The target is a bacterial YbbR-like domain-containing protein.

Target sequence: MRVQTNDPDQPVTQIFVTANVLADIEVTPSLLRFGKDLSFAQVTVKSYVDAPVELREIRTDPHLKATVSAQAIPAHGEVVVSAELIKEKIPEFVKGHVGGLVEITTNLESMPTIHIPIWAQKP

Starting nanobody, numbered sequentially along the chain: QVQLVESGGGSVQAGGSLRLSCAASGSTSSLKTKAWFRQAPGKGREGVAVIGGDETYADAVKGRFTISQDNAKNTLYLQMNSLKPEDTAMYYCAAANFYFLLDLDRLKYVAQYWGQGTQVTVSS

A model of the two together, with the target as the first chain:
Amino acid sequence: MRVQTNDPDQPVTQIFVTANVLADIEVTPSLLRFGKDLSFAQVTVKSYVDAPVELREIRTDPHLKATVSAQAIPAHGEVVVSAELIKEKIPEFVKGHVGGLVEITTNLESMPTIHIPIWAQKP
Amino acid sequence: QVQLVESGGGSVQAGGSLRLSCAASGSTSSLKTKAWFRQAPGKGREGVAVIGGDETYADAVKGRFTISQDNAKNTLYLQMNSLKPEDTAMYYCAAANFYFLLDLDRLKYVAQYWGQGTQVTVSS
């Protein structure tokens, strides 16, 4: 039993002590990482739900573009979420790393929004 | 690796004041975003204030709470004035080694370091 949670409302110490509880949605790797020379990144979003999970609206920071490989995650299947870093839209005052978020709304009651963190190294 | 430890919580009557502190230790020179969150029983964790580029406050605390930092002491502060019973919550310090450009509540999904919290109780 595995717990992978995107829900910061739960106390961190409870999660670190736990036996794993199987989550409905798993993001691998857990964030979109843009290295020094990379403006493109992707993660796999896997569903453990017995029905398709609709992917409705994608919301991102102004410095990101994001797409999904399909409009639904098949039952026990997966989709790829791809993101492009738009370096020109990163504010000038940012001296180093910038974080951000890709959000995908769903029809899944247990996870109405999938939150995918991003981490980018600014050249 | 960074450790965050909150202090300064306690019980106070409505209208009173408290000052919370968050002491950071470890690799603290890289921290770019620092924030306070709170969670009342049975409620979701919500953003209170953030410093990292700009200072931003939740609407419910604007004009009453002030976030500040002392980089020499690696300490983040939350001055809470004109406290109300609705401010009763566990207060958490959070931080990240990157700038974050979205709204305060979304920071909870990307913050890298969290304290264990300090309780604030405001009685009427």
């Amino acid at each position: 039993m595995r717990v992978q949670t995107n829900d910061p409302d739960q106390p961190v110490t409870q999660i670190f002590v736990t036996a794993n509880v199987l989550a409905d949605i798993e993001v691998t790797p857990s964030l979109l990482r843009f290295g020094k020379d990379l403006s493109f990144a992707q993660v796999t979003v896997k569903s453990y739900v017995d029905a398709p999970v609709e992917l409705r609206e994608i919301r991102t920071d102004p410095h990101l573009k994001a797409t999904v490989s399909a409009q639904a995650i098949p039952a026990h299947g997966e989709v790829v979420v791809s993101a492009e870093l738009i370096k020109e839209k990163i504010p000038e005052f940012v001296k180093g790393h910038v974080g951000g978020l890709v959000e995908i709304t769903t029809n899944l009651e247990s996870m109405p929004t999938i939150h995918i963190p991003i981490w980018a190294q600014k050249p | 690796q960074v450790q965050l430890v909150e202090s300064g919580g306690g019980s106070v009557q409505a209208g009173g004041s408290l000052r919370l502190s968050c002491a950071a230790s470890g690799s603290t020179s890289s921290l770019k975003t620092k924030a306070w969150f709170r969670q009342a029983p049975g409620k979701g964790r919500e953003g209170v204030a953030v410093i990292g580029g700009d200072e931003t406050y939740a609407d419910a605390v604007k004009g009453r709470f002030t976030i500040s930092q002392d980089n020499a002491k690696n300490t983040l502060y939350l001055q809470m004035n004109s406290l109300k019973p609705e401010d009763t919550a566990m207060y958490y310090c959070a931080a990240a080694n990157f700038y974050f450009l979205l709204d305060l509540d979304r920071l909870k999904y990307v913050a890298q370091y969290w304290g264990q919290g300090t309780q604030v109780t405001v009685s009427s």

All structures and outcomes here come from computation, not from experiment.

## Mutant 1: D54S, V110A

The binder's D54, in CDR2, has no steady contact with the target, while V110, in CDR3, rests on target P117. The predicted effect is neutral, and the starting design stays. S54 is equally uninvolved and A110 only grazes P117, so that hydrophobic contact seems dispensable.

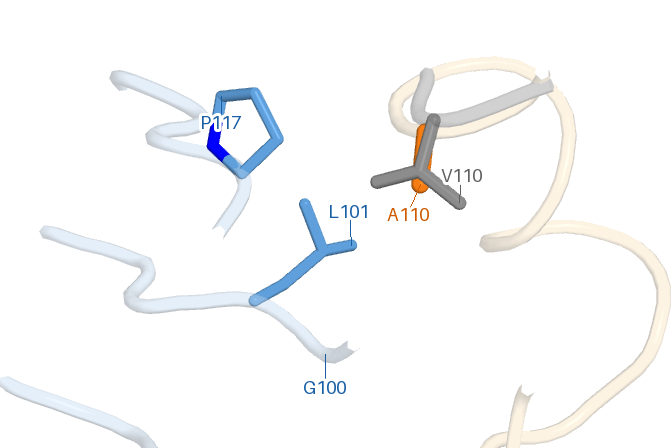
V110A near target G100, L101 and P117, with the old side chain gray, the new one orange and target residues blue. Throughout, dashed lines are the polar contacts of just the one model drawn; a bond that most other predictions lack is treated as absent in the text.

## Mutant 2: N97I, F100N, Y109V

In CDR3, N97 brushes target H97 and W119, F100 lies over target G100, and Y109 meets target P8, L101 and H115. The mutant is far less likely to bind, by the model, and is dropped. It cannot be placed reliably on the target. Losing two aromatic rings may remove too much contact surface, though N97I could also contribute.

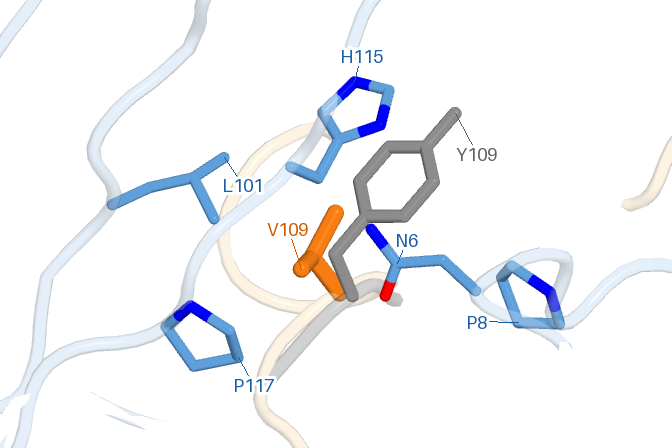
Y109V with target P8, L101 and H115.

## Mutant 3: N97D, L102H

N97 lightly touches target H97 and W119, and L102, also in CDR3, lies against target D61 and L101. The pair gives a predicted gain and becomes the best design so far. The contacts do not explain why. D97 sits much as asparagine did, H102 finds no steady partner, and the binder's Q39 and K108 lose their polar bonds to target D9.

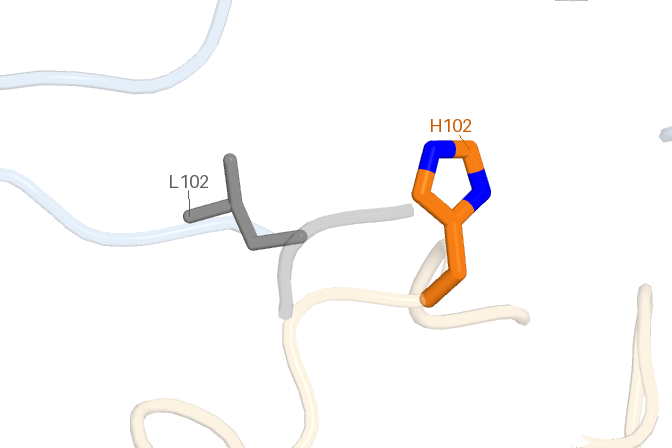
L102H, with no target residue close enough to be drawn.

## Mutant 4: K32E, G53E, Y99I

K32 in CDR1 grazes target K95, and G53 in CDR2 grazes target F93. Y99 in CDR3 contacts target F93, V94 and K95, while its backbone hydrogen-bonds to the backbone of target H97 and G99. The combination is computed to be favorable, and all three edits carry forward.

I99 keeps V94 and the backbone bonds, E53 now lies against F93, and E32 brushes target G96 and H97. Isoleucine favors an extended backbone, which may suit pairing with the target strand. Removing a positive charge near K95 could also help, but neither effect is isolated.

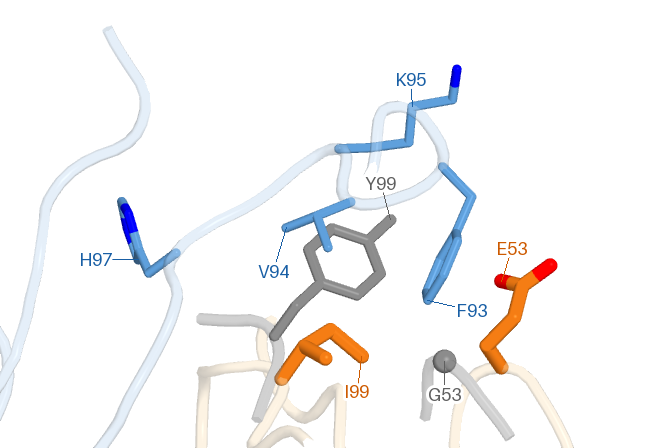
Y99I and G53E with target F93, V94, K95 and H97.

## Mutant 5: F98N, R106M

Both positions are in CDR3. F98 covers target H97, V98, G99 and W119. R106 leans on target L101 and E103 and forms a salt bridge with E103, close to the like charge of target R59. A large predicted loss follows, and the edits are discarded. No dependable binding arrangement emerges. A small polar asparagine probably cannot cover the surface that F98 does, although the salt bridge is removed too.

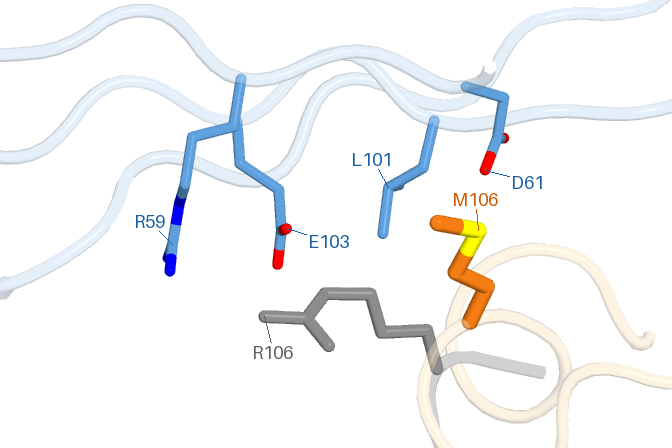
R106M with target R59, D61, L101 and E103.

## Mutant 6: Y109H, V110A

Y109 sits against target L101 and H115, and V110 against target P117. By the model, this mutant is less likely to bind than the best design so far, and it is set aside.

H109 keeps both neighbors and hydrogen-bonds to H115, while A110 meets target L101. The binder shifts, however: F98 trades target H97 and V98 for P91 and F93, and E53 leaves F93. Since V110A appeared harmless in mutant 1, the smaller ring at 109 is the likelier cause.

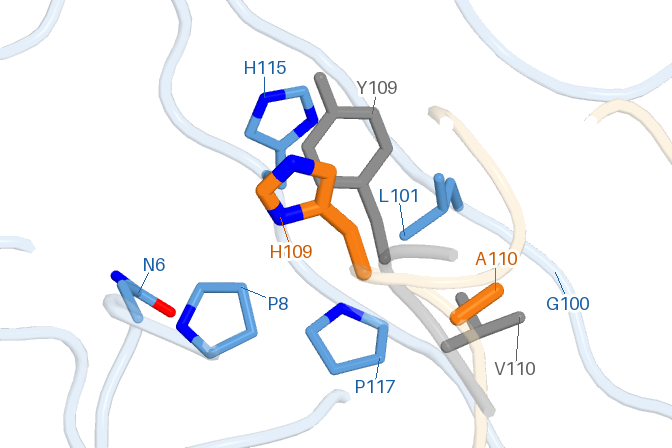
Y109H and V110A with target P8, L101, H115 and P117.

## Mutant 7: L101F, H102L

The binder's L101, in CDR3, nestles among target P91, F93 and V98, and H102 now touches target P62. The model finds essentially no change, so neither edit is kept. F101 additionally reaches target H63 and V94, L102 contacts target D61 and P62, and R106 gains a salt bridge to D61. The hydrophobic patch seems to accommodate a larger side chain, but extra contacts need not make a better design.

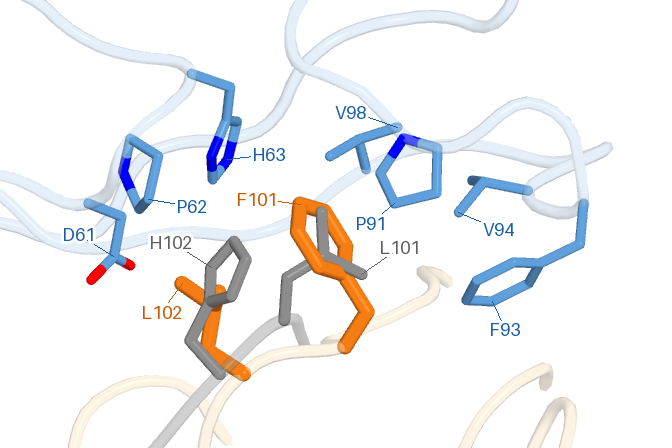
L101F and H102L with target D61, P62, H63, P91, F93, V94 and V98.

## Mutant 8: F98Y, Y109D

F98 spans target H97 through G99 and W119, while Y109 contacts target L101 and H115. These edits are computed to be strongly unfavorable and are rejected. The model finds no convincing complex. Aspartate would put a charge beside a leucine where a ring used to lie, a plausible cause, though the added hydroxyl at 98 may also fit poorly.

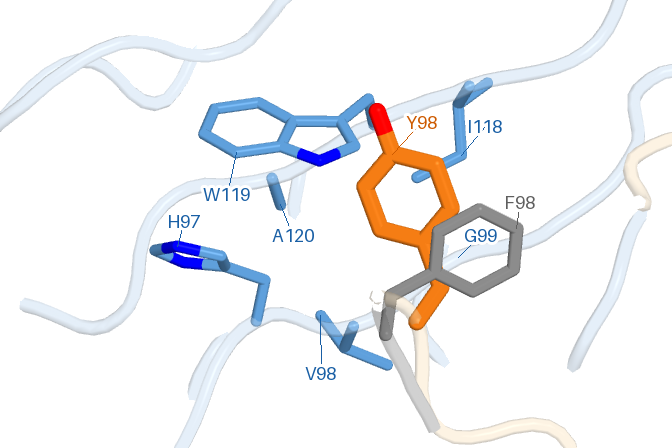
F98Y with target H97, V98, G99 and W119.

## Mutant 9: D97I, Y109N

In the best design so far, D97 hydrogen-bonds to target W119, and Y109 lies on target L101 and H115. The result is a steep predicted loss, so both residues stay unchanged. The mutant's position on the target is uncertain. Isoleucine's side chain cannot accept a hydrogen bond, and asparagine lacks tyrosine's broad face, so either edit could be responsible.

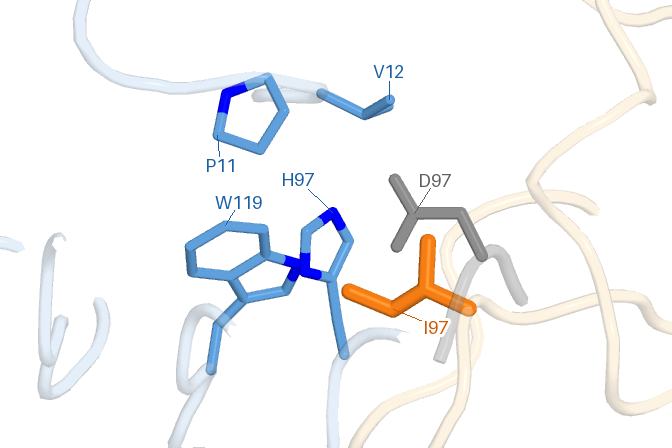
D97I with target P11, V12, H97 and W119.

## Mutant 10: D97E, Y109K

These edits again alter the binder's link to target W119 and its ring against target L101 and H115. Binding becomes much less likely, by the model, and the mutant is dropped. No trustworthy placement is found. Glutamate preserves the charge at 97 but may be too long, and flexible, charged lysine is probably a poor substitute for a flat ring.

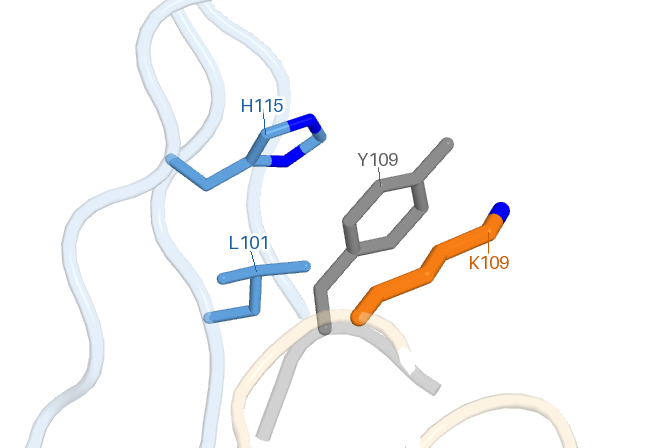
Y109K with target L101 and H115.

## Mutant 11: R106P, V110L

R106 pairs with target E103 and touches target L101, while V110 contacts target P117. The predicted loss is large, and neither edit carries forward. Without a reliable model of the complex, the cause is open: proline may distort CDR3, or leucine may crowd the space beside P117.

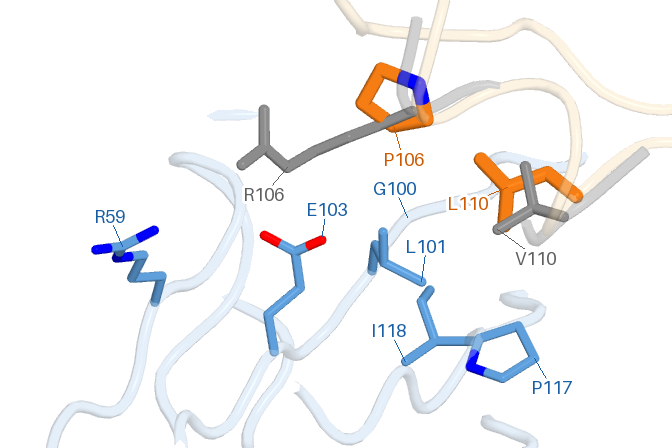
V110L and R106P with target R59, L101, E103 and P117.

## Mutant 12: H102G, V110A

H102 rests on target P62 and V110 on target P117. Shrinking both is computed to be favorable, making this the best design so far.

G102 only skims target D61, and A110 skims target G100, L101 and P117. Their neighbors engage more: the backbone of D97 hydrogen-bonds to target H97, F100 reaches target L101, and the binder's L101 reaches target H63. Less bulk may let the loop settle closer. The neutral result of mutant 1 points toward H102G, or the combination, as the source.

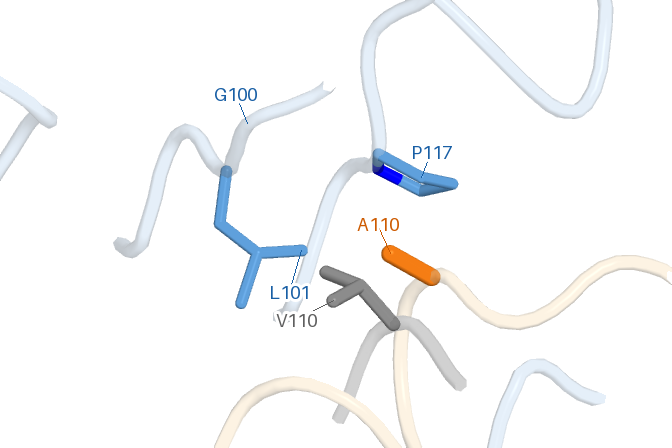
V110A with target G100, L101 and P117.

## Mutant 13: D97G, I99Y, A110V

D97 hydrogen-bonds to target H97 and W119. I99 touches target V94 and pairs with the target backbone, and A110 grazes target P117 and its surroundings. This mutant brings a predicted loss and is not kept.

Y99 retains the backbone pairing and adds target F93, and V110 regains P117. G97, however, loses the hydrogen bonds of aspartate, and F100 leaves target L101. The missing bonds may matter, but the two reversions could share the blame.

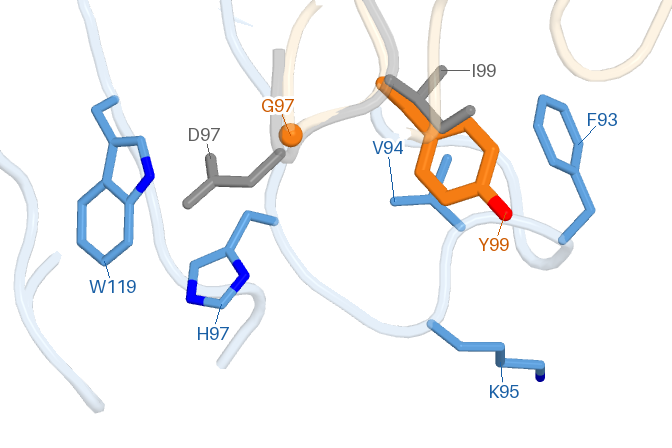
I99Y and D97G with target F93, V94, H97 and W119.

## Mutant 14: E53K, R106G

E53 lies against target F93. R106 now forms salt bridges with target D61 and E103 and touches target L101. The mutant is more likely to bind, by the model, and becomes the best design so far.

K53 keeps the F93 contact despite the reversed charge, while G106 merely brushes target L101. The binder's L101 gains a backbone hydrogen bond with target G99, and Y109 bonds to target H115, although the D97 and F100 contacts gained in mutant 12 disappear. Glycine may free the loop to pair better with the strand. The salt bridges appear dispensable, which suggests that mutants 5 and 11 suffered for other reasons.

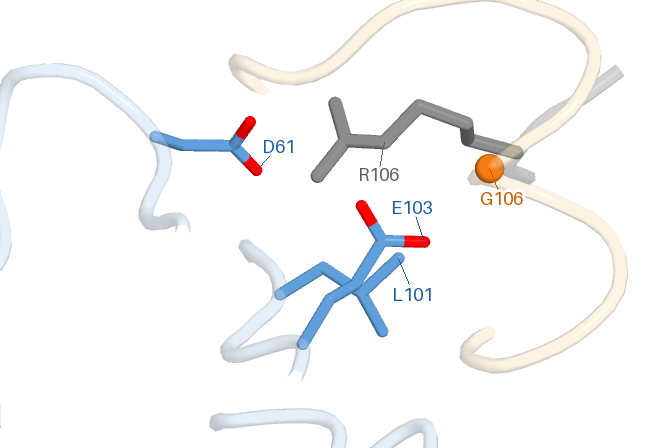
R106G with target D61, L101 and E103.

## Mutant 15: D97P, I99V

D97 holds its hydrogen bond to target W119, and I99 contacts target V94 while pairing with the strand. The edits are computed to be unfavorable and are discarded. V99 preserves those interactions and adds target F93, but P97 only grazes target H97. As with glycine at 97, losing the bond to W119 is a plausible cost.

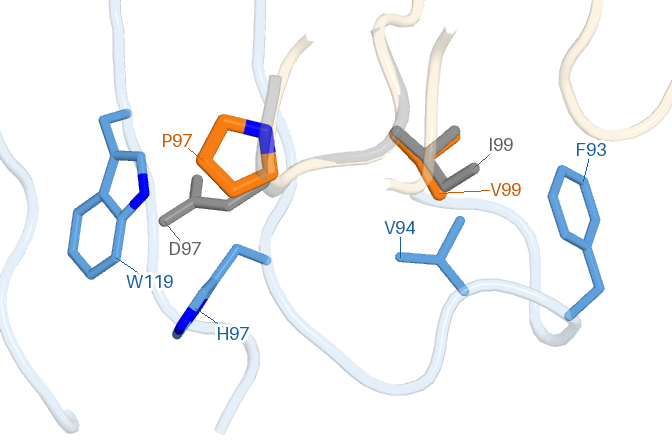
I99V and D97P with target F93, V94, H97 and W119.

## Mutant 16: D97F, F100H

D97 bonds to target W119, and F100 lies across target G99 and G100. The mutant is far less likely to bind, by the model, leaving the best design so far unchanged. It has no well-defined place on the target. F97 would exchange a hydrogen bond for bulk, and the more polar H100 may cover the exposed glycine backbone less well.

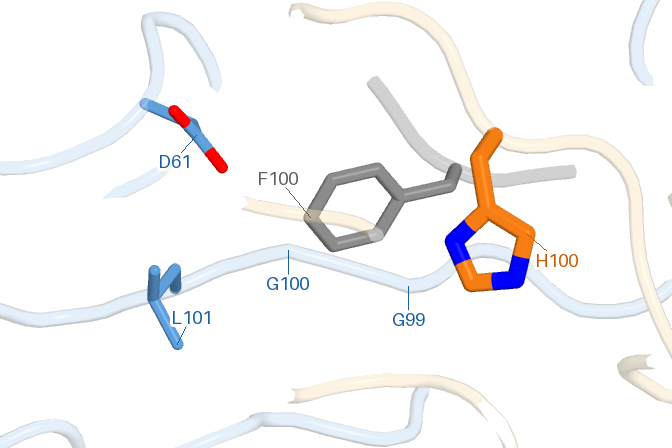
F100H with target D61, G99, G100 and L101.

## Mutant 17: F98L, I99F

F98 reaches from target H97, V98 and G99 to W119, while I99 contacts target V94 and the strand backbone. There is a predicted loss, and the edits are dropped. F99 keeps the pairing and adds target F93. L98 stays on the strand but no longer reaches W119, and D97 loses its bond to that residue. The ring at 98 may therefore help hold this part of the loop against W119.

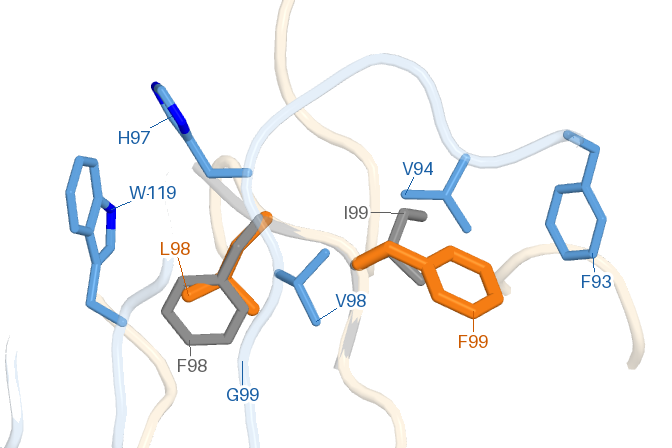
I99F and F98L with target F93, V94, H97, V98, G99 and W119.

## The final design

The best design overall is mutant 14, which differs from the start by K32E, G53K, N97D, Y99I, L102G, R106G and V110A. It shows a large predicted gain over the start, and its interface is modelled with confidence.

Final sequence: QVQLVESGGGSVQAGGSLRLSCAASGSTSSLETKAWFRQAPGKGREGVAVIGKDETYADAVKGRFTISQDNAKNTLYLQMNSLKPEDTAMYYCAAADFIFLGDLDGLKYAAQYWGQGTQVTVSS

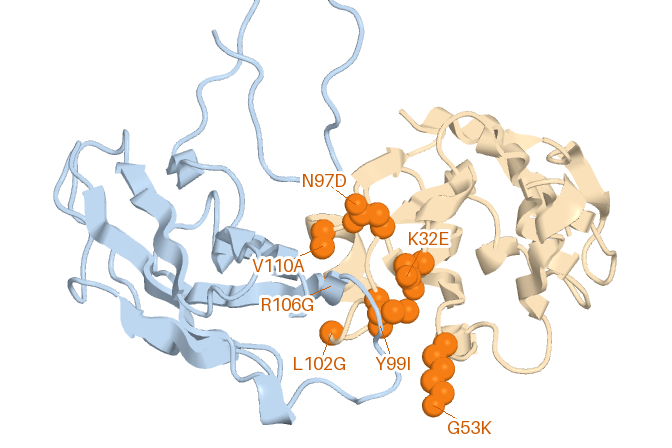
The whole final complex, with the target pale blue, the binder pale orange and side chains that differ from the start as orange spheres.

## What this target wants

The predictions favor a CDR3 that runs along the target strand from H97 to L101, with the backbone of binder residues 99 and 101 hydrogen-bonded to it. Around this pairing, they favor aromatic rings: F98 reaching target W119, F100 over target G99 and G100, and Y109 against target P8, L101 and H115. Binder position 101 suits a hydrophobic side chain, leucine or phenylalanine, near target P91 and V98.

Aspartate is preferred at binder position 97, where it bonds to target W119, and isoleucine at 99, beside target V94. Small residues are favored at binder positions 102, 106 and 110. At the edges, the binder's K53 touches target F93, framework R45 bonds to target P8 and D9, and K108 forms a salt bridge with D9.

The predictions argue against replacing the aromatic rings or D97, and against pursuing extra contacts or salt bridges for their own sake. Because every mutant combines edits, these preferences remain inferences from the pattern as a whole.